Client: The target is a toxin from Bacteroidota, possibly just one domain of it: MIIRFSNSYLESIAKDESIKGKPKYDKSVIIKFKKTLKILQRMPDTKSLRLLNSLNFEPLKGKLKGKYSVRVDYHYRLIFLIEQDEITVTEILLIEDLSNHYQ

The starting nanobody, numbered sequentially along the chain, is: QVQLVEYGGGSVQAGGYLRLSCVASGSLSRFFWMGWYRQAPGKERELVASIISDGSTGYADSVKGRFTISRDNAKNTVYLQMNSLKPEDTAVYYCAAVDEVDFSKGYWGQGTQVTVSS

Predicted starting complex, target first:
């Protein structure tokens, strides 16, 4: 699957670019975030995500309705939109947030 | 030139078992993700089981507790153990993999027929 970002801070972390100011996330969270992105990129589609229990792939509700999440660690979830190009059949995950307090 | 070849299809009565094999022409380390799909006549192809390189597995609800996916890196083979077979499991079963380097590039086997009689 294709990974894109709507969050420039997370994109900079994923690309190992220099980040100005105080880090928002601990180093252990960043390591697990990058590992999770590599897993998502290597999966064929979002149907295959539902089969991996360790990801805990879920649709979100309430004000986040229409968005999805996967588990990064005990505290953090990656929040994203799913876009589908019907011509190419390739799904795109648009990464929006890495959150420890979504509900 | 990566090839996937399925073996072990056939006919069995309901309640029986089969083991499918998917043999890769190269090392399984080339594939992060591998899976088994099935397609019954007049239905869409469905993902029934998957395995990733760390040994994590996933199953469709229709096969949970009956089917087991595993891999043997020494034999370059992925298995699907199918137990407690039902007539609804009748389909052509396909092995699939995604290339580790080019994630847009997928590989498919030719398929093997599984038929479960009442």
């Amino acid at each position: 699957m294709i990974i894109r970002f709507s969050n420039s801070y997370l994109e900079s972390i994923a690309k190992d670019e220099s980040i100005k100011g105080k880090p928002k996330y601990d180093k252990s969270v960043i390591i697990k975030f990058k590992k999770t992105l590599k897993i998502l990129q290597r999966m064929p589609d979002t149907k295959s995500l539902r089969l991996l229990n360790s990801l805990n792939f879920e649709p979100l509700k309430g004000k986040l309705k229409g968005k999805y999440s996967v588990r990064v660690d005990y505290h953090y979830r990656l929040i994203f939109l799913i876009e589908q190009d019907e011509i190419t059949v390739t799904e795109i995950l648009l990464i929006e947030d890495l959150s420890n307090h979504y509900q | 030139q990566v090839q996937l070849v399925e073996y072990g299809g056939g006919s069995v009565q309901a309640g029986g078992y089969l083991r499918l094999s998917c043999v890769a022409s190269g090392s399984l380390s080339r594939f992060f993700w591998m899976g088994w799909y099935r397609q019954a006549p007049g239905k869409e192809r469905e993902l029934v089981a998957s395995i990733i390189s760390d040994g994590s597995t996933g199953y469709a609800d229709s096969v949970k507790g009956r089917f087991t996916i595993s891999r043997d890196n020494a034999k370059n083979t992925v298995y699907l153990q199918m137990n407690s077979l039902k007539p609804e499991d009748t389909a052509v079963y396909y092995c699939a993999a995604v290339d580790e380097v080019d994630f847009s590039k997928g590989y498919w086997g030719q398929g093997t027929q599984v038929t479960v009689s009442s």

Consultant: All structures and binding outcomes here are computed predictions, not measurements.

Client: The first candidate is V to E at position 101, in the binder's CDR3, where valine makes no steady target contact. Is complex formation favoured or disfavoured?

Consultant: Neither; predicted formation is essentially unaffected. Glutamate finds no steady partner either, which probably explains why the added charge matters so little. The starting sequence remains the working design.

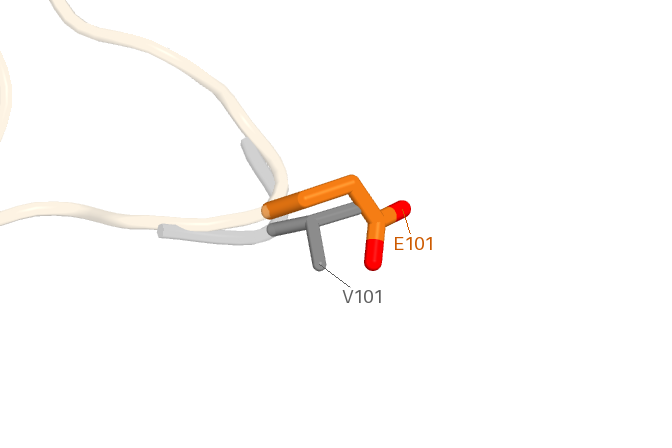
V to E at position 101, with no target residue near enough to draw; close-ups show old side chains in gray, new ones in orange and target residues in blue. Each close-up shows one of several predicted models, with close polar atoms joined by dashes; the text goes by what most predictions agree on, which may be fewer bonds.

Client: Take E to T at position 100 with F to Y at position 103. In CDR3, E100 forms a salt bridge with the target's R42, and F103 rests against its Q41 and R42. Is the target bound more firmly?

Consultant: No, less firmly, by the prediction. The candidate has no reliable pose, so its contacts are unknown. Threonine cannot form a salt bridge, and tyrosine adds a hydroxyl that needs accommodating; either could be responsible. Both mutations are dropped.

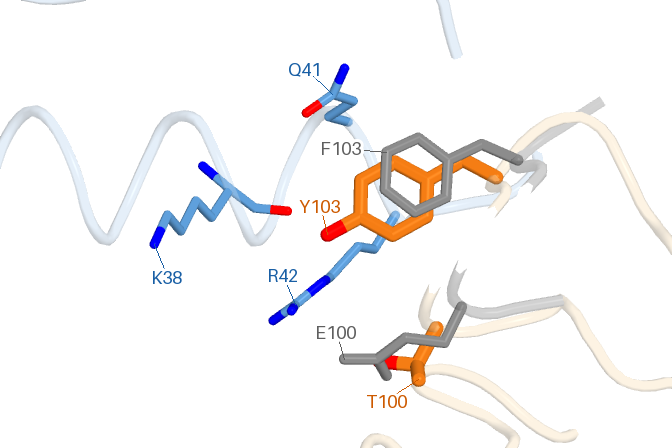
E to T at position 100 and F to Y at position 103, with target K38, Q41 and R42.

Client: Could E to D at position 100 with F to W at position 103, replacing those same partners of Q41 and R42, weaken the interaction?

Consultant: Unlikely; they are predicted to strengthen it. D100 keeps the salt bridge and W103 still lies against Q41 and R42, although the binder's I52 loses its packing with target L52. A shorter acid or a broader ring may fit better, but the credit cannot be divided. Both enter the working design.

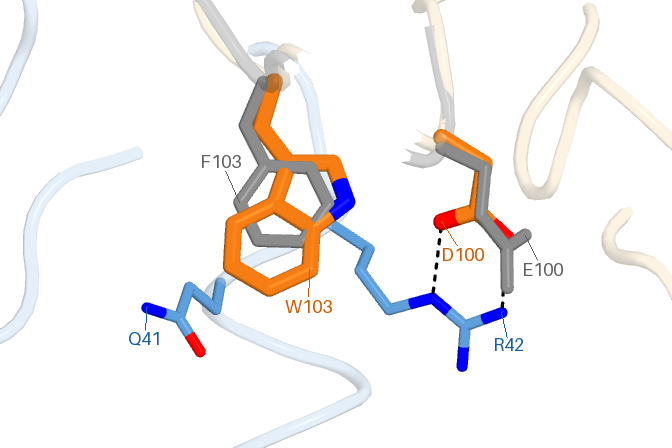
E to D at position 100 and F to W at position 103, with target Q41 and R42.

Client: Is G to I at position 106 neutral for binding? This CDR3 glycine has no steady contact with the target.

Consultant: No, it's predicted to be beneficial. I106 only grazes target P44, while the binder's I52 settles back against target L52. The branched side chain may add a little hydrophobic contact or restrain a flexible loop. It carries forward.

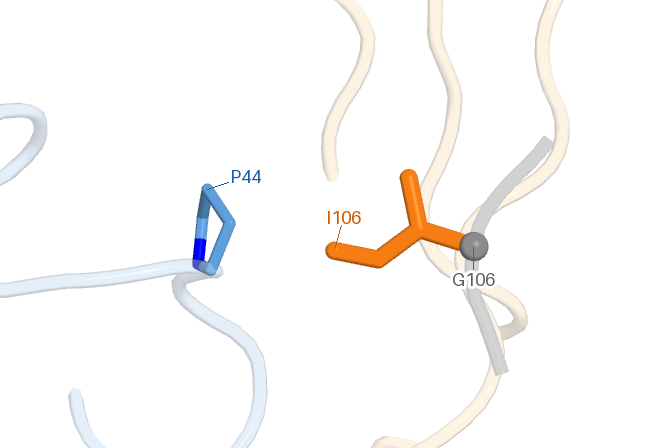
G to I at position 106, with target P44.

Client: S104, also in CDR3, has no lasting target contact. Does S to T at position 104 favour or disfavour the complex?

Consultant: It favours it in the prediction. T104 nestles against the target's I2 and T90, both in strands. Threonine's extra methyl group plausibly reaches nonpolar surface that serine misses, widening the interface. It joins the working design.

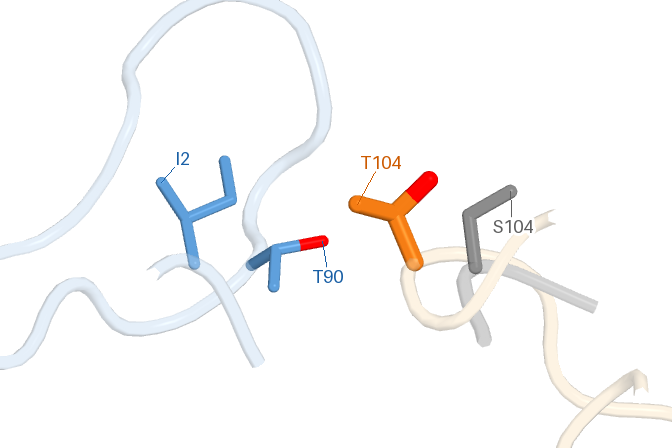
S to T at position 104, with target I2 and T90.

Client: In CDR2, Y59 brushes target L51. I'm curious whether Y to E at position 59 gives a firmer hold than the working design has.

Consultant: No, the predicted hold is looser. E59 lightly touches target L51 and N53 but gains no salt bridge or hydrogen bond. A charge may suit the leucine's surroundings less well than a ring, though such faint contacts explain little. Y59 stays.

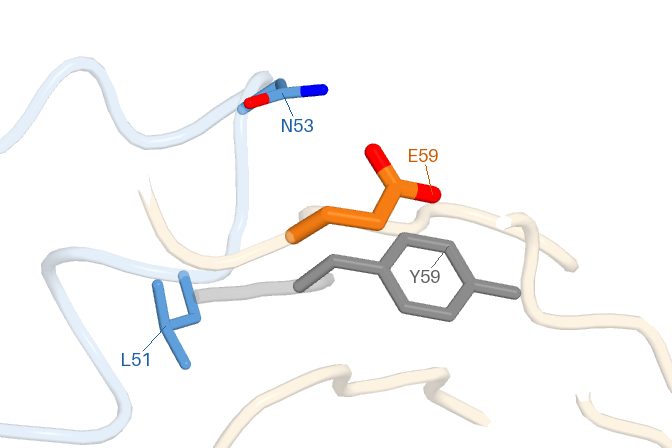
Y to E at position 59, with target L51 and N53.

Client: Next come S to R at position 56 and W to F at position 103. S56, in CDR2, skims target L52. W103 lies against Q41 and R42 and shares a backbone hydrogen bond with target M1. Could the pair weaken binding?

Consultant: Unlikely; predicted binding strengthens. R56 leans on target S54 and hydrogen bonds to it, while F103 preserves the tryptophan's contacts. Arginine's long reach is an appealing explanation, but the mutations come together and neither can claim the gain alone. The working design takes both.

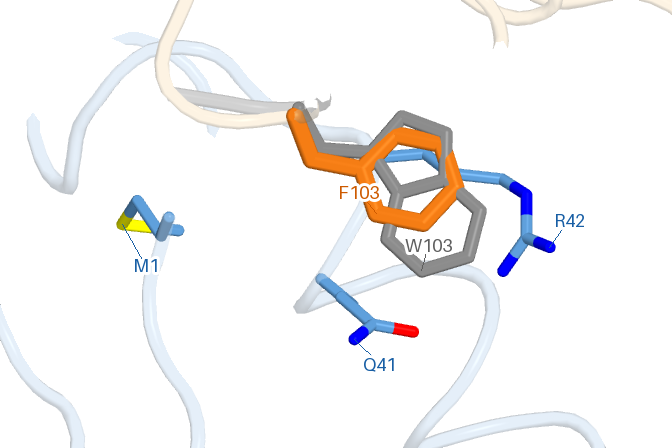
W to F at position 103, with target M1, Q41 and R42.

Client: The binder's I52, in CDR2, now sits in light contact with target M43 and L52. Is I to D at position 52 a neutral change?

Consultant: No, it's predicted to be highly detrimental, and no trustworthy pose emerges. Aspartate would put a charge beside two hydrophobic side chains, probably shedding water without gaining a partner. Even a lightly touching residue can matter, so I52 stays.

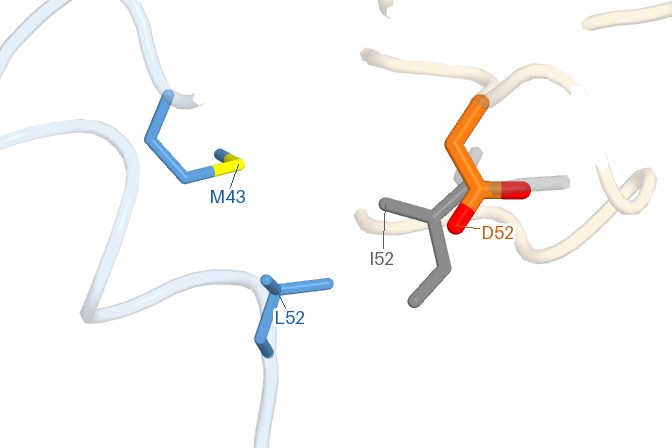
I to D at position 52, with target M43 and L52.

Client: What about R to Y at position 56 with G to N at position 58? R56 hydrogen bonds to target S54, and G58, also in CDR2, grazes target L51. Is complex formation favoured or disfavoured?

Consultant: Strongly disfavoured in the prediction, with no dependable pose to inspect. Tyrosine may not reproduce arginine's bond, and asparagine may crowd a spot where glycine needs almost no room. This candidate cannot separate those effects, and neither mutation is kept.

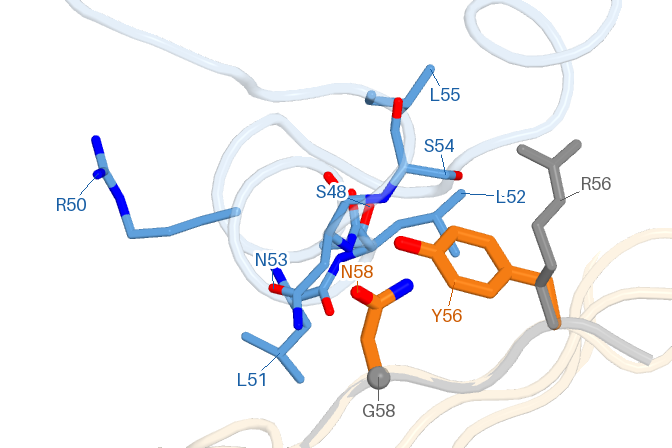
R to Y at position 56 and G to N at position 58, with target S48 and R50 through L55.

Client: Does G to A at position 58 alone, at that light contact with L51, leave the target bound more firmly?

Consultant: No, far less firmly, as modelled, and the binder's placement becomes uncertain. One added methyl group is enough. I infer that there is no room beside L51, or that the backbone needs a shape only glycine adopts easily. That could also account for the asparagine candidate. G58 stays.

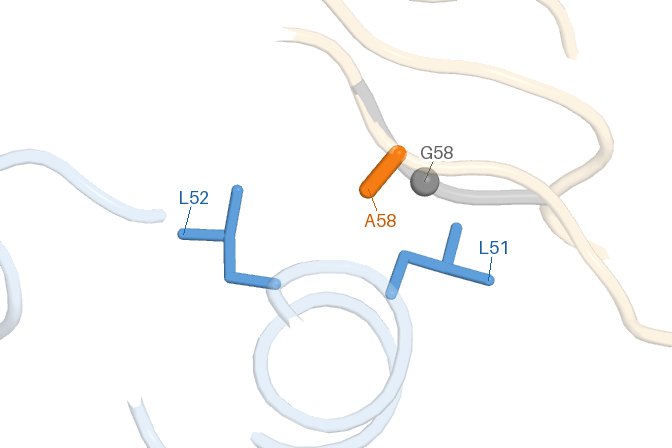
G to A at position 58, with target L51 and L52.

Client: Could I to L at position 106, where isoleucine just reaches target P44, weaken the interaction?

Consultant: Unlikely; the predicted interaction stays similar. L106 sits more fully against P44, yet brings no clear gain. Either hydrophobic shape seems adequate beside the proline ring, and the working design keeps isoleucine.

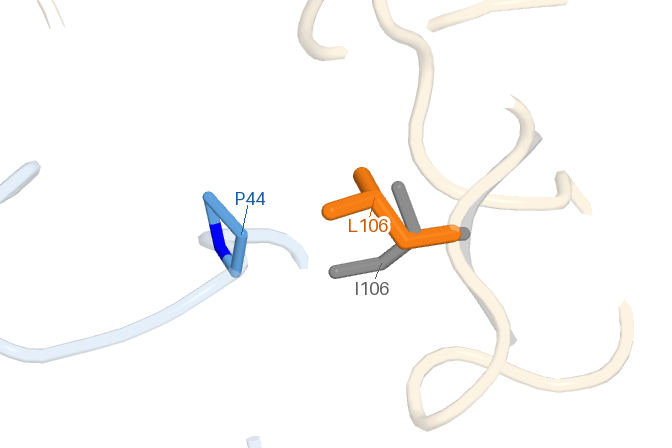
I to L at position 106, with target P44.

Client: Consider G to W at position 58 with F to Y at position 103. G58 skirts target L51, while F103 contacts Q41 and R42 and bonds to M1 through the backbone. Is that neutral for binding?

Consultant: No, the prediction is severely detrimental and offers no credible pose. Since even alanine is poorly tolerated at 58, tryptophan there could well suffice. Tyrosine's own effect at 103 remains unresolved. Both are discarded.

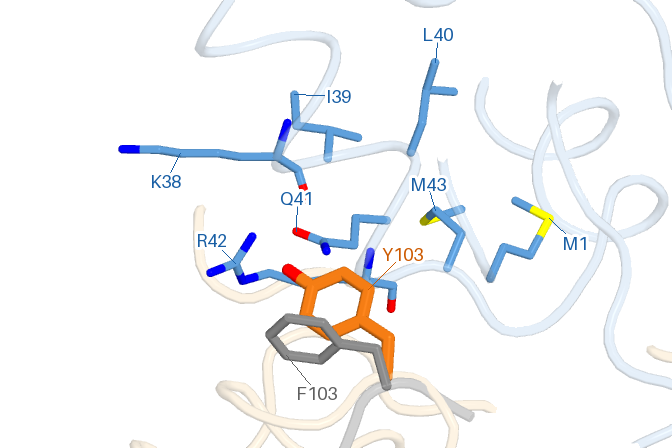
F to Y at position 103, with target M1 and K38 through M43.

Client: Now R to F at position 56 with I to R at position 106, replacing the hydrogen bond partner of target S54 and the light contact with P44. Is the complex favoured or disfavoured?

Consultant: Disfavoured, computationally. F56 only brushes target L52, with no bond to S54. R106 lies against P44 and hydrogen bonds to its backbone, but the binder's F103 loses its backbone bond to M1. The losses may outweigh the new bond, though neither mutation is isolated. The working design is unchanged.

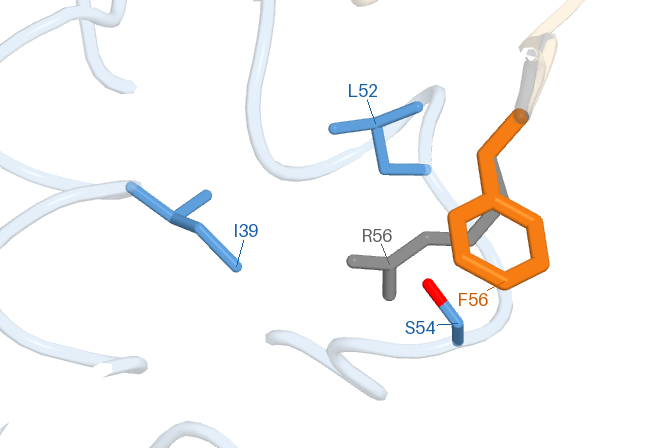
R to F at position 56, with target I39, L52 and S54.

Client: F103 has its ring against target Q41 and R42 and its backbone bonded to M1. Does F to V at position 103 make the hold firmer?

Consultant: No, it's expected to loosen. V103 still contacts Q41 and R42, but the M1 bond disappears. The salt bridge from D100 to R42, absent in the working design, returns without making up the difference. A broad ring probably covers this surface and positions the backbone better than small, branched valine. F103 stays.

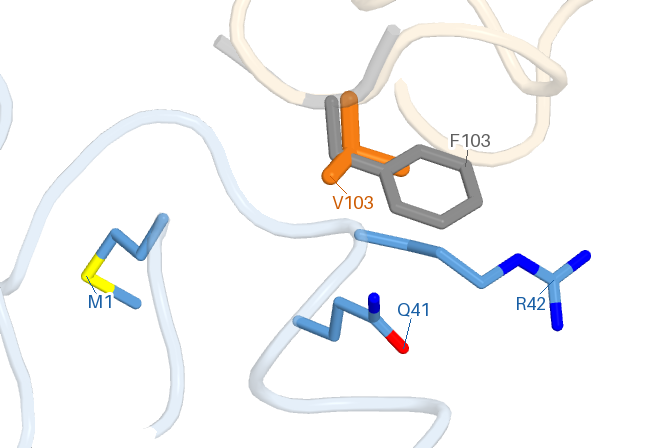
F to V at position 103, with target M1, Q41 and R42.

Client: In CDR1, W33 presses against target M43, P44 and S48. Could W to Y at position 33 weaken the interaction?

Consultant: Yes, the prediction weakens sharply, leaving no convincing pose. Tyrosine is aromatic too, but its single ring probably cannot fill the space that tryptophan's two rings cover. W33 is retained.

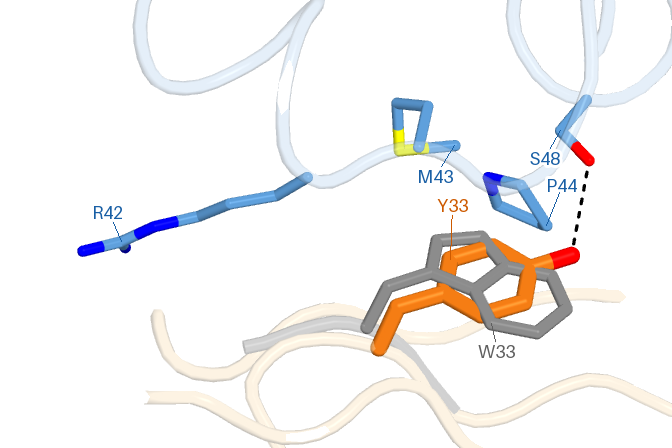
W to Y at position 33, with target R42, M43, P44 and S48.

Client: Is T to L at position 57 with G to Q at position 58 neutral? In CDR2, T57 lightly touches target L51 and L52, and G58 just meets L51.

Consultant: No, it's predicted to be very detrimental, and the pose is unreliable. Glutamine is the likelier cause, since every replacement tried for G58 accompanies a large loss, but leucine's share is unknown. Neither carries forward.

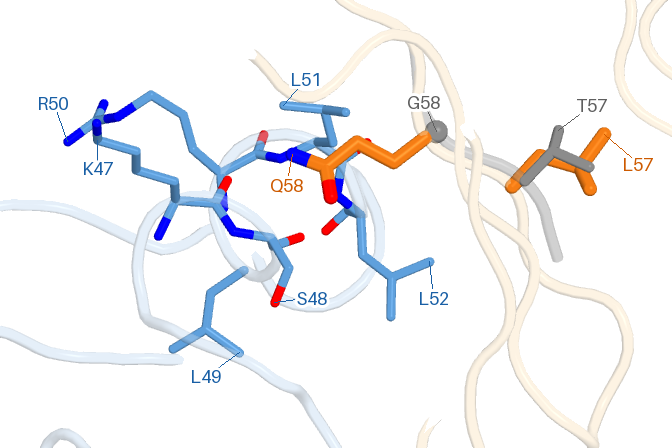
T to L at position 57 and G to Q at position 58, with target K47 through L52.

Client: And R to T at position 56 with T to L at position 57? R56 bonds to target S54, while T57 skims L51 and L52. Is complex formation favoured or disfavoured?

Consultant: Neither; predicted formation is about the same. T56 gives up the S54 bond and grazes L52, and L57 keeps the light contacts with both leucines. So the S54 bond appears dispensable here, unless leucine compensates in a way the contacts don't show. Tolerance of L57 also points to glutamine as the previous candidate's problem. The working design stands.

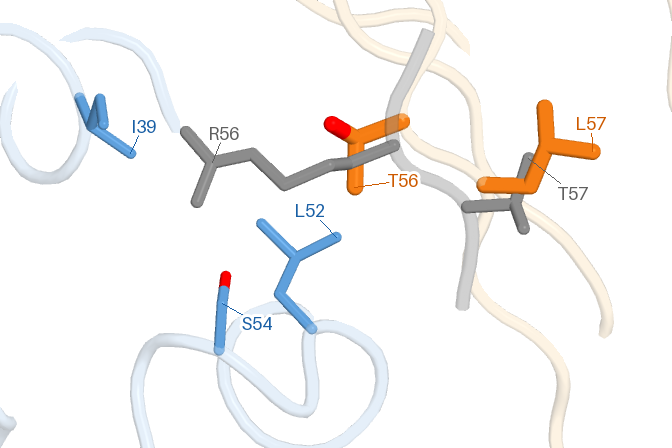
R to T at position 56 and T to L at position 57, with target I39, L52 and S54.

Client: Which design is best overall?

Consultant: The working design, which has a confidently modelled interface and far better predicted binding than the start. It carries S to R at position 56, E to D at position 100, S to T at position 104 and G to I at position 106, with position 103 back to phenylalanine: QVQLVEYGGGSVQAGGYLRLSCVASGSLSRFFWMGWYRQAPGKERELVASIISDGRTGYADSVKGRFTISRDNAKNTVYLQMNSLKPEDTAVYYCAAVDDVDFTKIYWGQGTQVTVSS

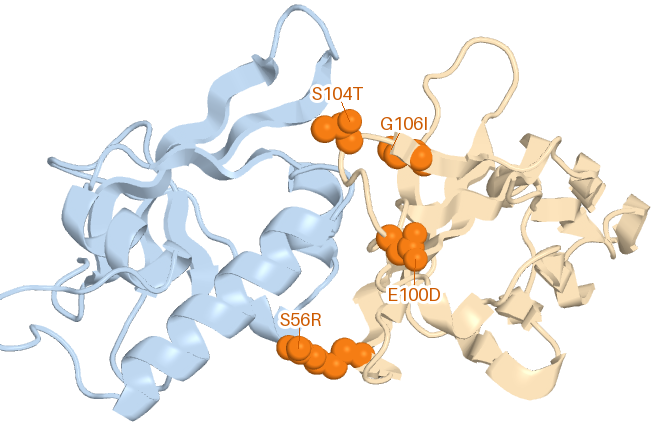
The whole final complex, with the target in pale blue, the binder in pale orange and side chains that differ from the start as orange spheres.

Client: What does this target want from a binder?

Consultant: The predictions favor broad aromatic and hydrophobic cover from target I39 to L52. The binder's W33 spans M43, P44 and S48, and an aromatic at 103, phenylalanine or tryptophan, lies against Q41 and R42 with its backbone bonded to M1. F32 meets I39 and R42, V98 meets P44, and framework L47 meets S48 and L51, though those three are never varied.

Around that core, they favor threonine at 104 for target I2 and T90, isoleucine or leucine at 106 beside P44, isoleucine at 52 and, emphatically, glycine at 58. Arginine at 56 reaches S54 but appears replaceable. Aspartate at 100 is retained, although its salt bridge is not part of the final predicted interface.

They argue against any side chain at 58, smaller residues such as tyrosine at 33 or valine at 103, and acids at 52 or 59, beside the target's hydrophobic M43, L51 and L52.